How does a small protein hold on to a surface made largely of strands and polar side chains? The site on MraZ, a transcriptional regulator from Chloroflexota, is rich in arginine and histidine, and a binder must replace the hydrogen bonds that such groups make with water.

Target sequence: MPAVAQSGEKWGTTRIRRHQRTTGRAHRDLRDSSDGLAATAASPSRPPSGVAQQMFTGEYRHTVDDKGRLAVPSKFRAQLDGGIVVSRWIDGCLAIHTGSGWAALADEVAALPITDASARLFERTIFAGAAETELDRQGRVLLPAYLREGIGLETDAVVVGARDHAEIWAPATWADYRRAMDDPQTFAQAISGLGI

Starting minibinder, 90 residues: MNYDEYIVEHEFPEQGIPITIYFLGRDSRRPGIQVVAVLRKPDGTEVETTFYADDDVSDEELIRSVIRRVIYYARDQGELSDDELRRLLR

A model of the two together, with the target as the first chain:
């Protein structure tokens, strides 16, 4: 462990340690739904609405590598264990959805009238380009080139938490959007119709 | 060193501001190694960012440059005052 001290100053102490490798098969129930003893303990109450369990907050400046991978902020990773979905989203960003959030969105979209052209446009825009994936062992998500290109995402990204999903923005687009949000009159007007 | 096997932890005992560095790897289009740098304040505030750090220097110089960069980043985000920054980098 290197300790670094400069003349006349007290530079702290640096410690280097190895990664703990993921022990191979850390998951256990690949098999079937009959791992029942633990499930029986969790019996029959209806789950509450899951707001607190899936809360994403914060704004992070991260980079995309040459393979199109983006490190997800460490605070988001536990909520993104398992399958996730990346899609185009509203206002010119990408969204990272949890599996449950994606399923809930699919149910809401399925309820829209099939005869509504806007509903079909929304459905095709979101679902045709969606990429089902998962985080790699270093907490990175692969962003397919067509999704990155669709929002002008290059090397630098802004990742923001949006309560039940995360969003990925090109920095210039985020800066424009944030400037509008920081105007108090614009913000007040935008939320006036929501009954908040 | 083979950076993808290691985590670097740096402490400023007088200020109580630990910094952790994770290494994500290199790519062909950008010089340097991609890192995640996390700075944590005693009040529970965490600042996290990723960037490419110049790795054609010694390991100690690389680590020092990442530490300095996340400290400046934290100040730029409003999470460190100018006085705190000066005390860390004096």
């Amino acid at each position: 462990m290197p300790a670094v001290a400069q003349s006349g100053e007290k530079w702290g102490t640096t410690r280097i340690r190895r990664h703990q490798r993921t022990t191979g098969r850390a998951h256990r129930d690949l098999r079937d739904s009959s791992d029942g003893l633990a499930a029986t303990a969790a019996s029959p109450s209806r789950p509450p609405s899951g707001v607190a369990q899936q809360m994403f907050t914060g704004e992070y400046r991260h980079t995309v590598d040459d393979k199109g991978r983006l490190a997800v902020p460490s605070k988001f990773r536990a909520q993104l264990d398992g399958g996730i979905v990346v899609s185009r989203w509203i206002d010119g960003c990408l969204a990272i959805h949890t599996g449950s959030g994606w399923a809930a969105l699919a149910d809401e979209v399925a309820a829209l009238p099939i005869t509504d052209a806007s509903a079909r446009l929304f459905e095709r825009t979101i679902f045709a380009g969606a990429a089902e994936t998962e985080l790699d062992r270093q907490g990175r998500v692969l962003l397919p080139a067509y999704l990155r290109e669709g929002i002008g995402l290059e090397t630098d990204a802004v990742v923001v938490g949006a309560r039940d999903h995360a969003e990925i923005w090109a920095p210039a687009t985020w800066a424009d959007y944030r400037r509008a949000m920081d105007d108090p009159q614009t913000f007040a007007q935008a939320i006036s119709g929501l009954g908040i | 060193m083979n950076y993808d096997e290691y985590i670097v932890e740096h402490e400023f005992p007088e200020q109580g501001i630990p910094i952790t560095i994770y290494f994500l790897g290199r790519d062909s289009r950008r010089p340097g190694i991609q890192v995640v740098a996390v700075l944590r304040k005693p009040d529970g505030t965490e600042v996290e960012t990723t960037f490419y750090a110049d790795d054609d220097v010694s390991d100690e110089e690389l680590i020092r440059s990442v530490i300095r960069r996340v400290i400046y980043y934290a100040r730029d985000q409003g999470e460190l005052s100018d006085d705190e920054l000066r005390r860390l980098l004096r």

All structures and binding effects here are computed, not measured in a laboratory. Each candidate is an edit of the parent, meaning the best binder so far, which is replaced only when a candidate outranks it.

Is it true that T49I leaves binding unaffected?

Prediction: No, binding is expected to drop. In the parent, Thr49 on the fourth strand hydrogen bonds to the backbone of target Arg61. With isoleucine, the complex cannot be modelled reliably. Both side chains are branched and suit a strand, so the missing hydroxyl is a plausible cause.

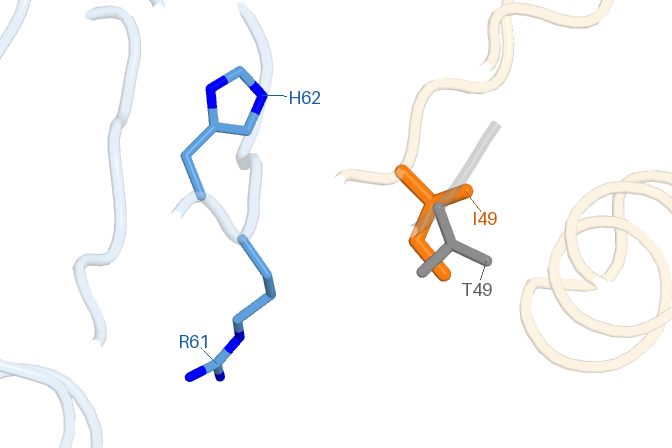
T49I beside target Arg61 and His62, with the old side chain in gray, the new one in orange and target residues in blue. Each close-up shows one of several predicted models, with close polar atoms joined by dashes; the text goes by what most predictions agree on, which may be fewer bonds.

Does Y22P give a binder at least as good as the parent?

Prediction: No, its modelled binding falls short. Binder Tyr22, on the second strand, has no lasting contact with the target, yet proline leaves the binding arrangement uncertain. Proline lacks a backbone NH and may distort the strand.

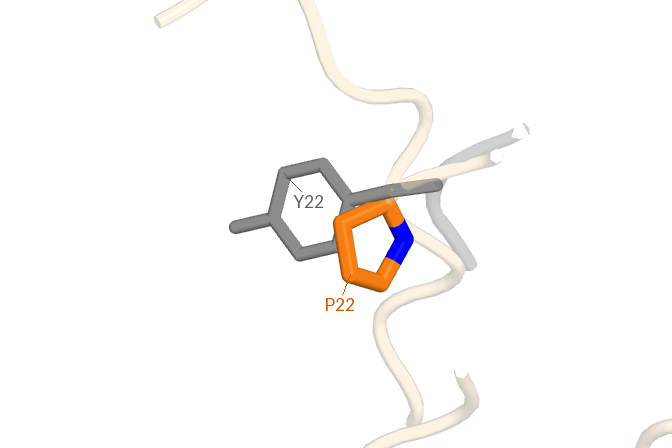
Y22P laid onto the parent's pose, with no target residue near enough to draw.

After T49Q, does binding go down?

Prediction: Yes, computed binding goes down, and the binder again has no reliable placement. Glutamine can form hydrogen bonds, so polarity alone seems insufficient. The bond to the backbone of target Arg61 probably depends on threonine's short reach.

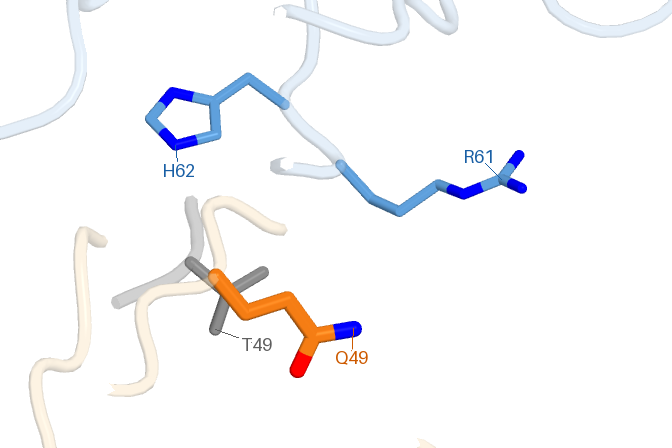
T49Q beside target Arg61 and His62.

Would binding stay the same with E9I?

Prediction: No, it is predicted to weaken. Binder Glu9, on the first strand, pairs its backbone with target Arg15 and lies against target Arg17 in a salt bridge. The candidate yields no trustworthy complex, perhaps because isoleucine offers that arginine no opposite charge.

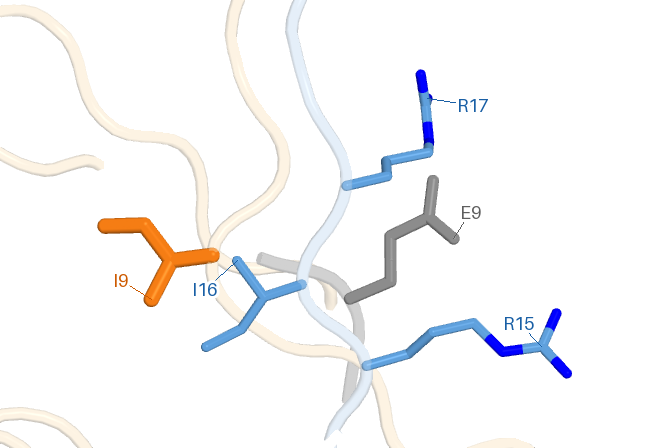
E9I laid onto the parent's pose, with target Arg15, Ile16 and Arg17.

If the parent sets the bar, does Y22D clear it?

Prediction: Yes, and it surpasses the parent in modelled binding. Where tyrosine has no steady partner, binder Asp22 hydrogen bonds to target His19. A carboxylate suits a histidine NH, and aspartate, unlike proline, presumably preserves the strand's backbone bonding. Y22D is carried forward.

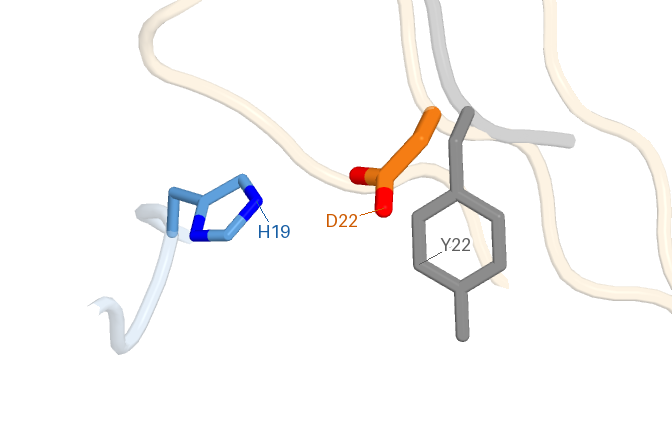
Y22D beside target His19.

Does Y73D lower binding?

Prediction: Yes, computed binding falls sharply. Binder Tyr73, on the first helix, rests against target Arg61 and hydrogen bonds to its backbone. With aspartate, no dependable arrangement emerges. A negative charge might seem apt near arginine, but tyrosine's reach and flat ring appear to matter more.

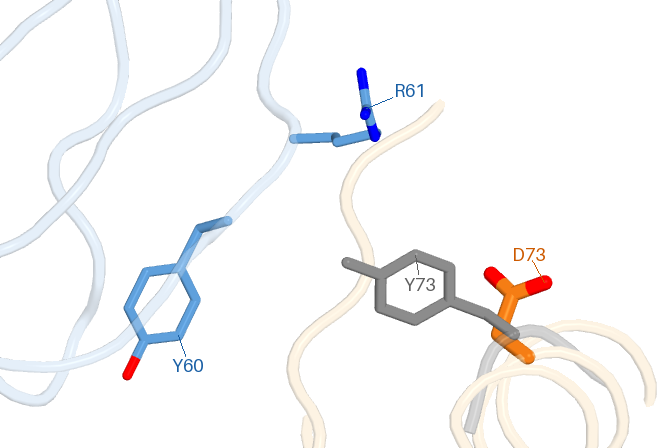
Y73D beside target Tyr60 and Arg61.

Is it true that T50D makes little difference to binding?

Prediction: Yes, predicted binding is essentially unaffected. Binder Thr50, on the fourth strand, pairs with the backbone of target Arg61, touches target His62 and hydrogen bonds to both the backbone and side chain of target Thr63. Aspartate keeps the His62 and Thr63 contacts, which may be enough, although it and binder Tyr73 lose their bonds to Arg61. The parent retains threonine.

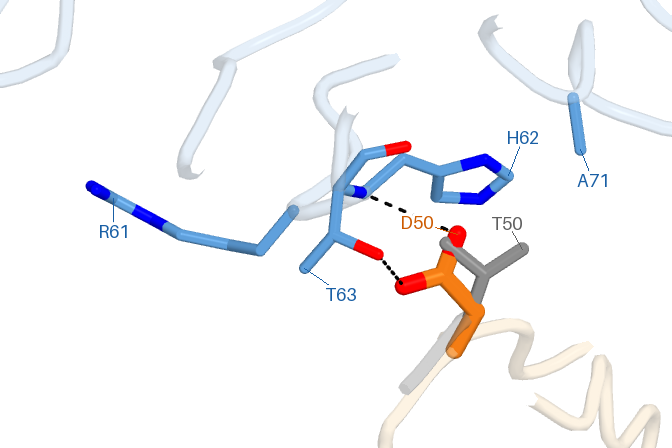
T50D among target Arg61, His62, Thr63 and Ala71.

Does F51Y at least match the parent?

Prediction: No, it is expected to bind less well. Binder Phe51, on the fourth strand, only grazes target Thr63, and tyrosine has no persistent contact. Binder Glu48 gains a hydrogen bond to target His62, but other contacts go, including the bond from binder Gln34 to the Thr63 backbone. The added hydroxyl may disturb the binder's own packing.

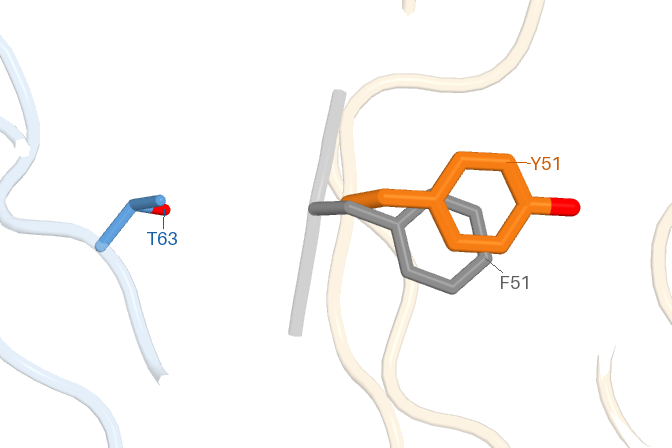
F51Y beside target Thr63.

After I7W, does binding decline?

Prediction: No, modelled binding rises instead. On the binder's first strand, either residue pairs with the backbone of target Arg17 and lies against Arg17 and target His19. The broad indole ring may cover those flat side chains better, though the partners are unchanged. Among other shifts, the backbone of binder Tyr6 gains a hydrogen bond to His19. I7W joins Y22D in the parent.

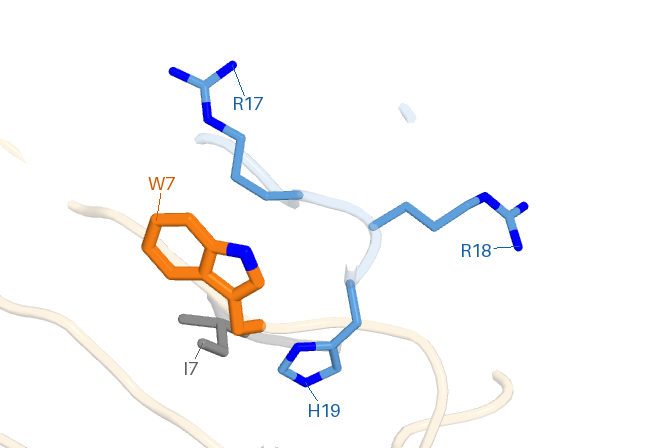
I7W beside target Arg17, Arg18 and His19.

Would I67W leave binding as it is?

Prediction: No, binding is predicted to drop. Binder Ile67, on the first helix, sits against target Trp11, as does its replacement. Elsewhere, binder Arg30 loses a hydrogen bond to target Thr155, and binder Tyr52 leaves target Thr63. The extra bulk may nudge the binder out of position.

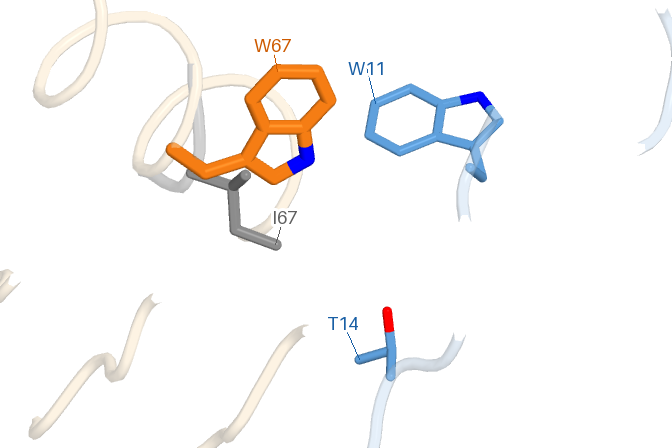
I67W beside target Trp11 and Thr14.

Does L24Q meet the standard set by the parent?

Prediction: No, its computed binding falls far short. Binder Leu24, on the second strand, leans on target Gln138. Glutamine hydrogen bonds to that residue's backbone and also reaches target Ala71 and Arg140, but binder Asp22 loses target His19 and binder Arg30 loses target Thr155. The new contacts may not repay those losses and the cost of taking an amide out of water.

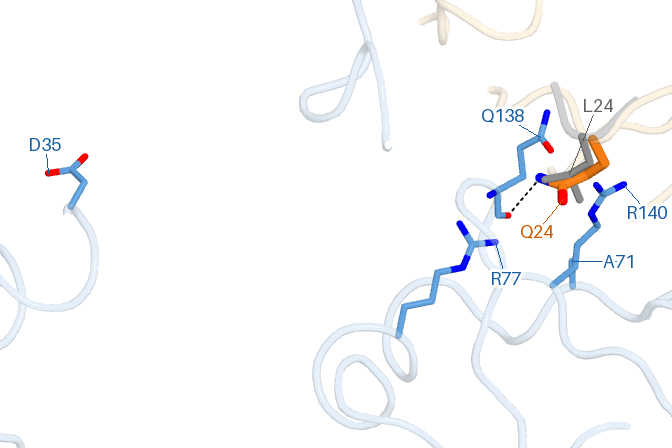
L24Q with target residues including Ala71, Gln138 and Arg140.

Does binding go down with F12M?

Prediction: Yes, a large drop is expected. Binder Phe12, on the first strand, presses against target Trp11, whereas methionine finds no stable contact. The binder shifts, and its Glu5 loses a salt bridge to target Arg18. Contact between the aromatic rings probably helps fix the binder's position.

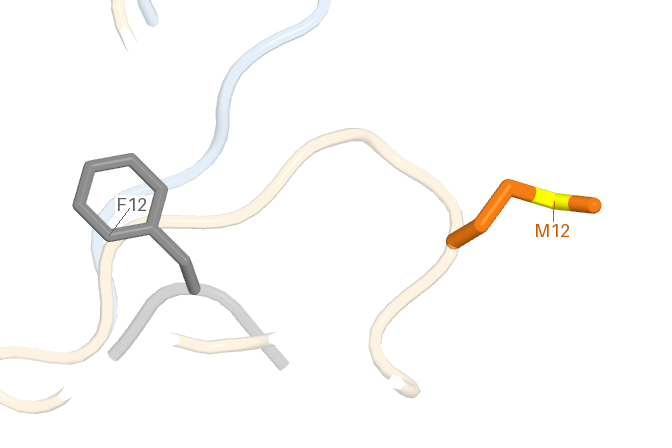
F12M with the parent laid onto the candidate's pose, and no target residue near enough to draw.

Is binding unaffected by Y6T?

Prediction: No, modelled binding weakens. Binder Tyr6, on the first strand, spans target Met1, Ile16, Arg17 and Arg18, with hydrogen bonds to target Arg18 and His19. Threonine keeps only the packing against Ile16 and Arg17, and seems too small for this patch.

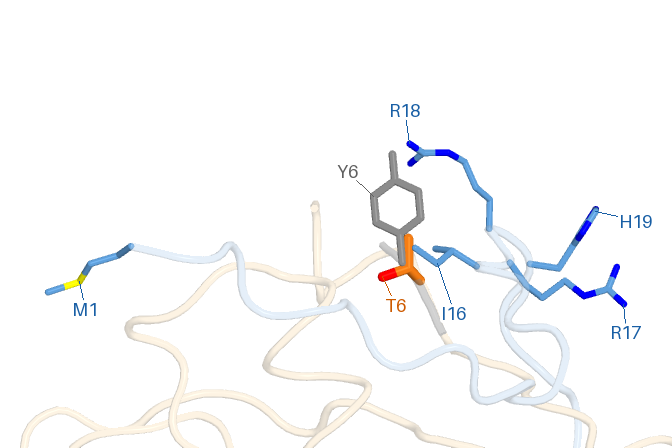
Y6T among target Met1, Ile16, Arg17, Arg18 and His19.

Is the E48N candidate at least as good as the parent?

Prediction: No, it is predicted to bind far less well. Binder Glu48, on the fourth strand, fits against target Tyr60, His62, Pro73 and Ser74, hydrogen bonding to the serine's backbone and side chain. With asparagine, the binder's placement is uncertain. A shorter, neutral side chain probably cannot sustain this network.

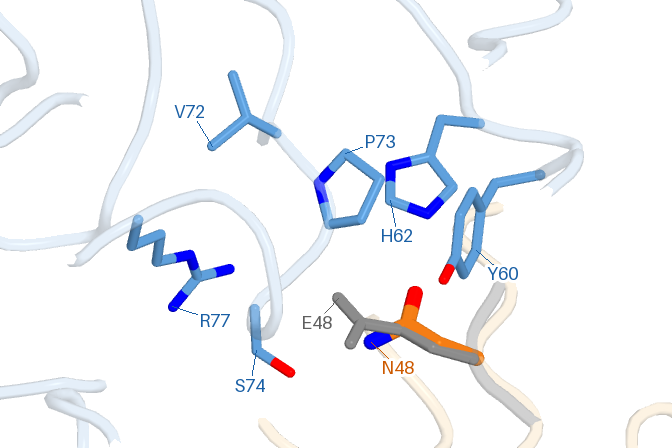
E48N laid onto the parent's pose, with target residues including Tyr60, His62, Pro73 and Ser74.

Now that the parent carries I7W, does Y73D reduce binding?

Prediction: Yes, computed binding again drops steeply. This time the complex can be modelled, and binder Asp73 makes no lasting target contact, giving up tyrosine's packing and hydrogen bond with target Arg61. This supports the inference that aspartate is too short.

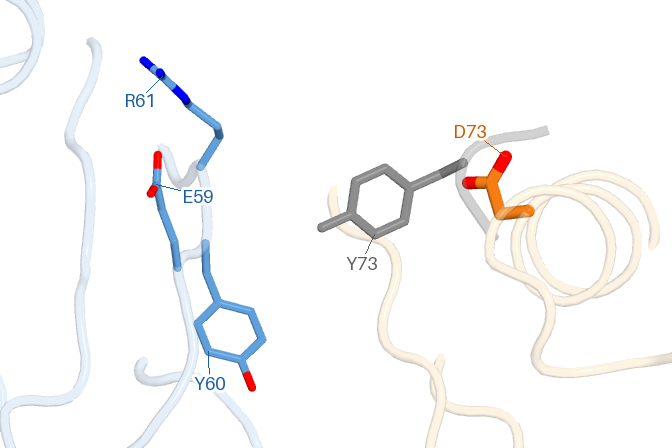
Y73D beside target Glu59, Tyr60 and Arg61.

Is it true that V36D has no effect on binding?

Prediction: No, binding is expected to rise. Binder Val36, on the third strand, has no regular target partner, while aspartate forms a salt bridge with target Arg77. That charge pairing probably explains the gain, though binder Leu89 also comes to rest against target Trp11. V36D is carried forward.

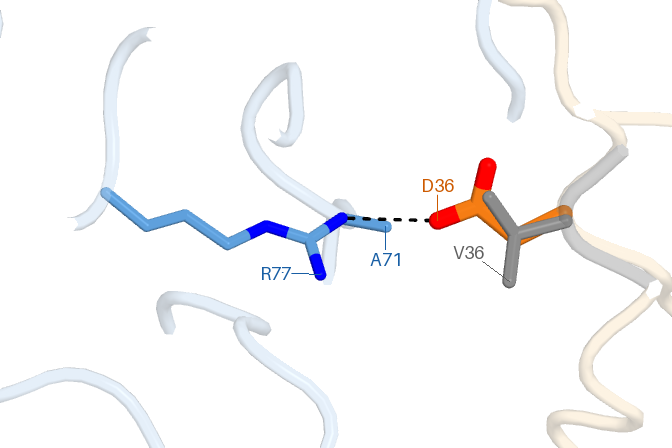
V36D beside target Ala71 and Arg77.

Does R68S reach the level of this parent?

Prediction: Yes, its modelled binding is about the same. Binder Arg68, on the first helix, lies against target Trp11, which serine only brushes. The contact seems dispensable, perhaps because other binder residues surround that ring. The edit is not adopted.

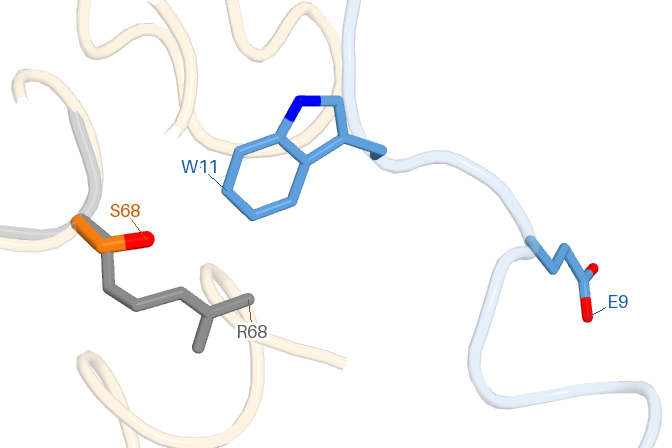
R68S beside target Glu9 and Trp11.

The best design overall is I7W+Y22D+V36D, which has a confidently modelled interface and is predicted to bind far better than the start.

Final sequence: MNYDEYWVEHEFPEQGIPITIDFLGRDSRRPGIQVDAVLRKPDGTEVETTFYADDDVSDEELIRSVIRRVIYYARDQGELSDDELRRLLR

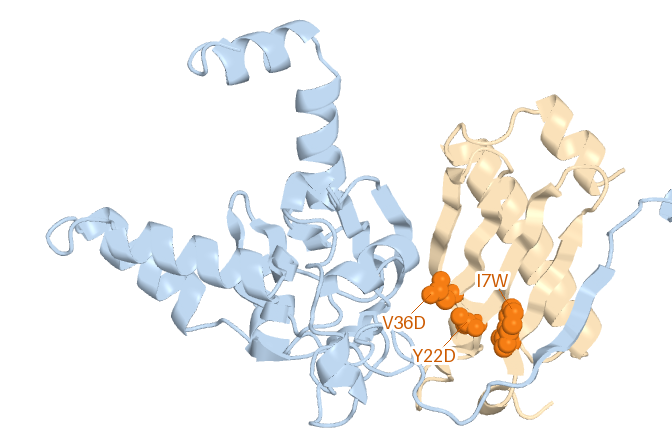
The final complex, with the target in pale blue, the binder in pale orange and the side chains of I7W+Y22D+V36D as orange spheres.

The predictions favor a binder that pairs backbones with two stretches of the target, its first strand running along target Thr13 to Arg17 and its fourth meeting target Arg61. They also favor well-placed acids: binder Glu9 for target Arg17, binder Asp36 for target Arg77, and binder Glu48 for target Ser74 and, in the final complex, Arg77. Aspartate is preferred at binder position 22, although its bond to target His19 is not a steady feature of the final model.

Aromatic side chains supply much of the modelled packing: binder Tyr6 and Trp7 along target Ile16 to His19, binder Phe12 on target Trp11, and binder Tyr73 on target Arg61. The binder also fares best keeping the small hydroxyl-bearing Thr49 and the nonpolar Leu24, Phe51 and Ile67, while position 50 tolerates aspartate and 68 tolerates serine.

The predictions argue against removing those rings or acids, putting proline in the second strand, enlarging binder Ile67, or making binder positions 24 and 51 more polar. Even on this arginine-rich target, an added negative charge appears useful only where it can reach a partner without displacing a better contact.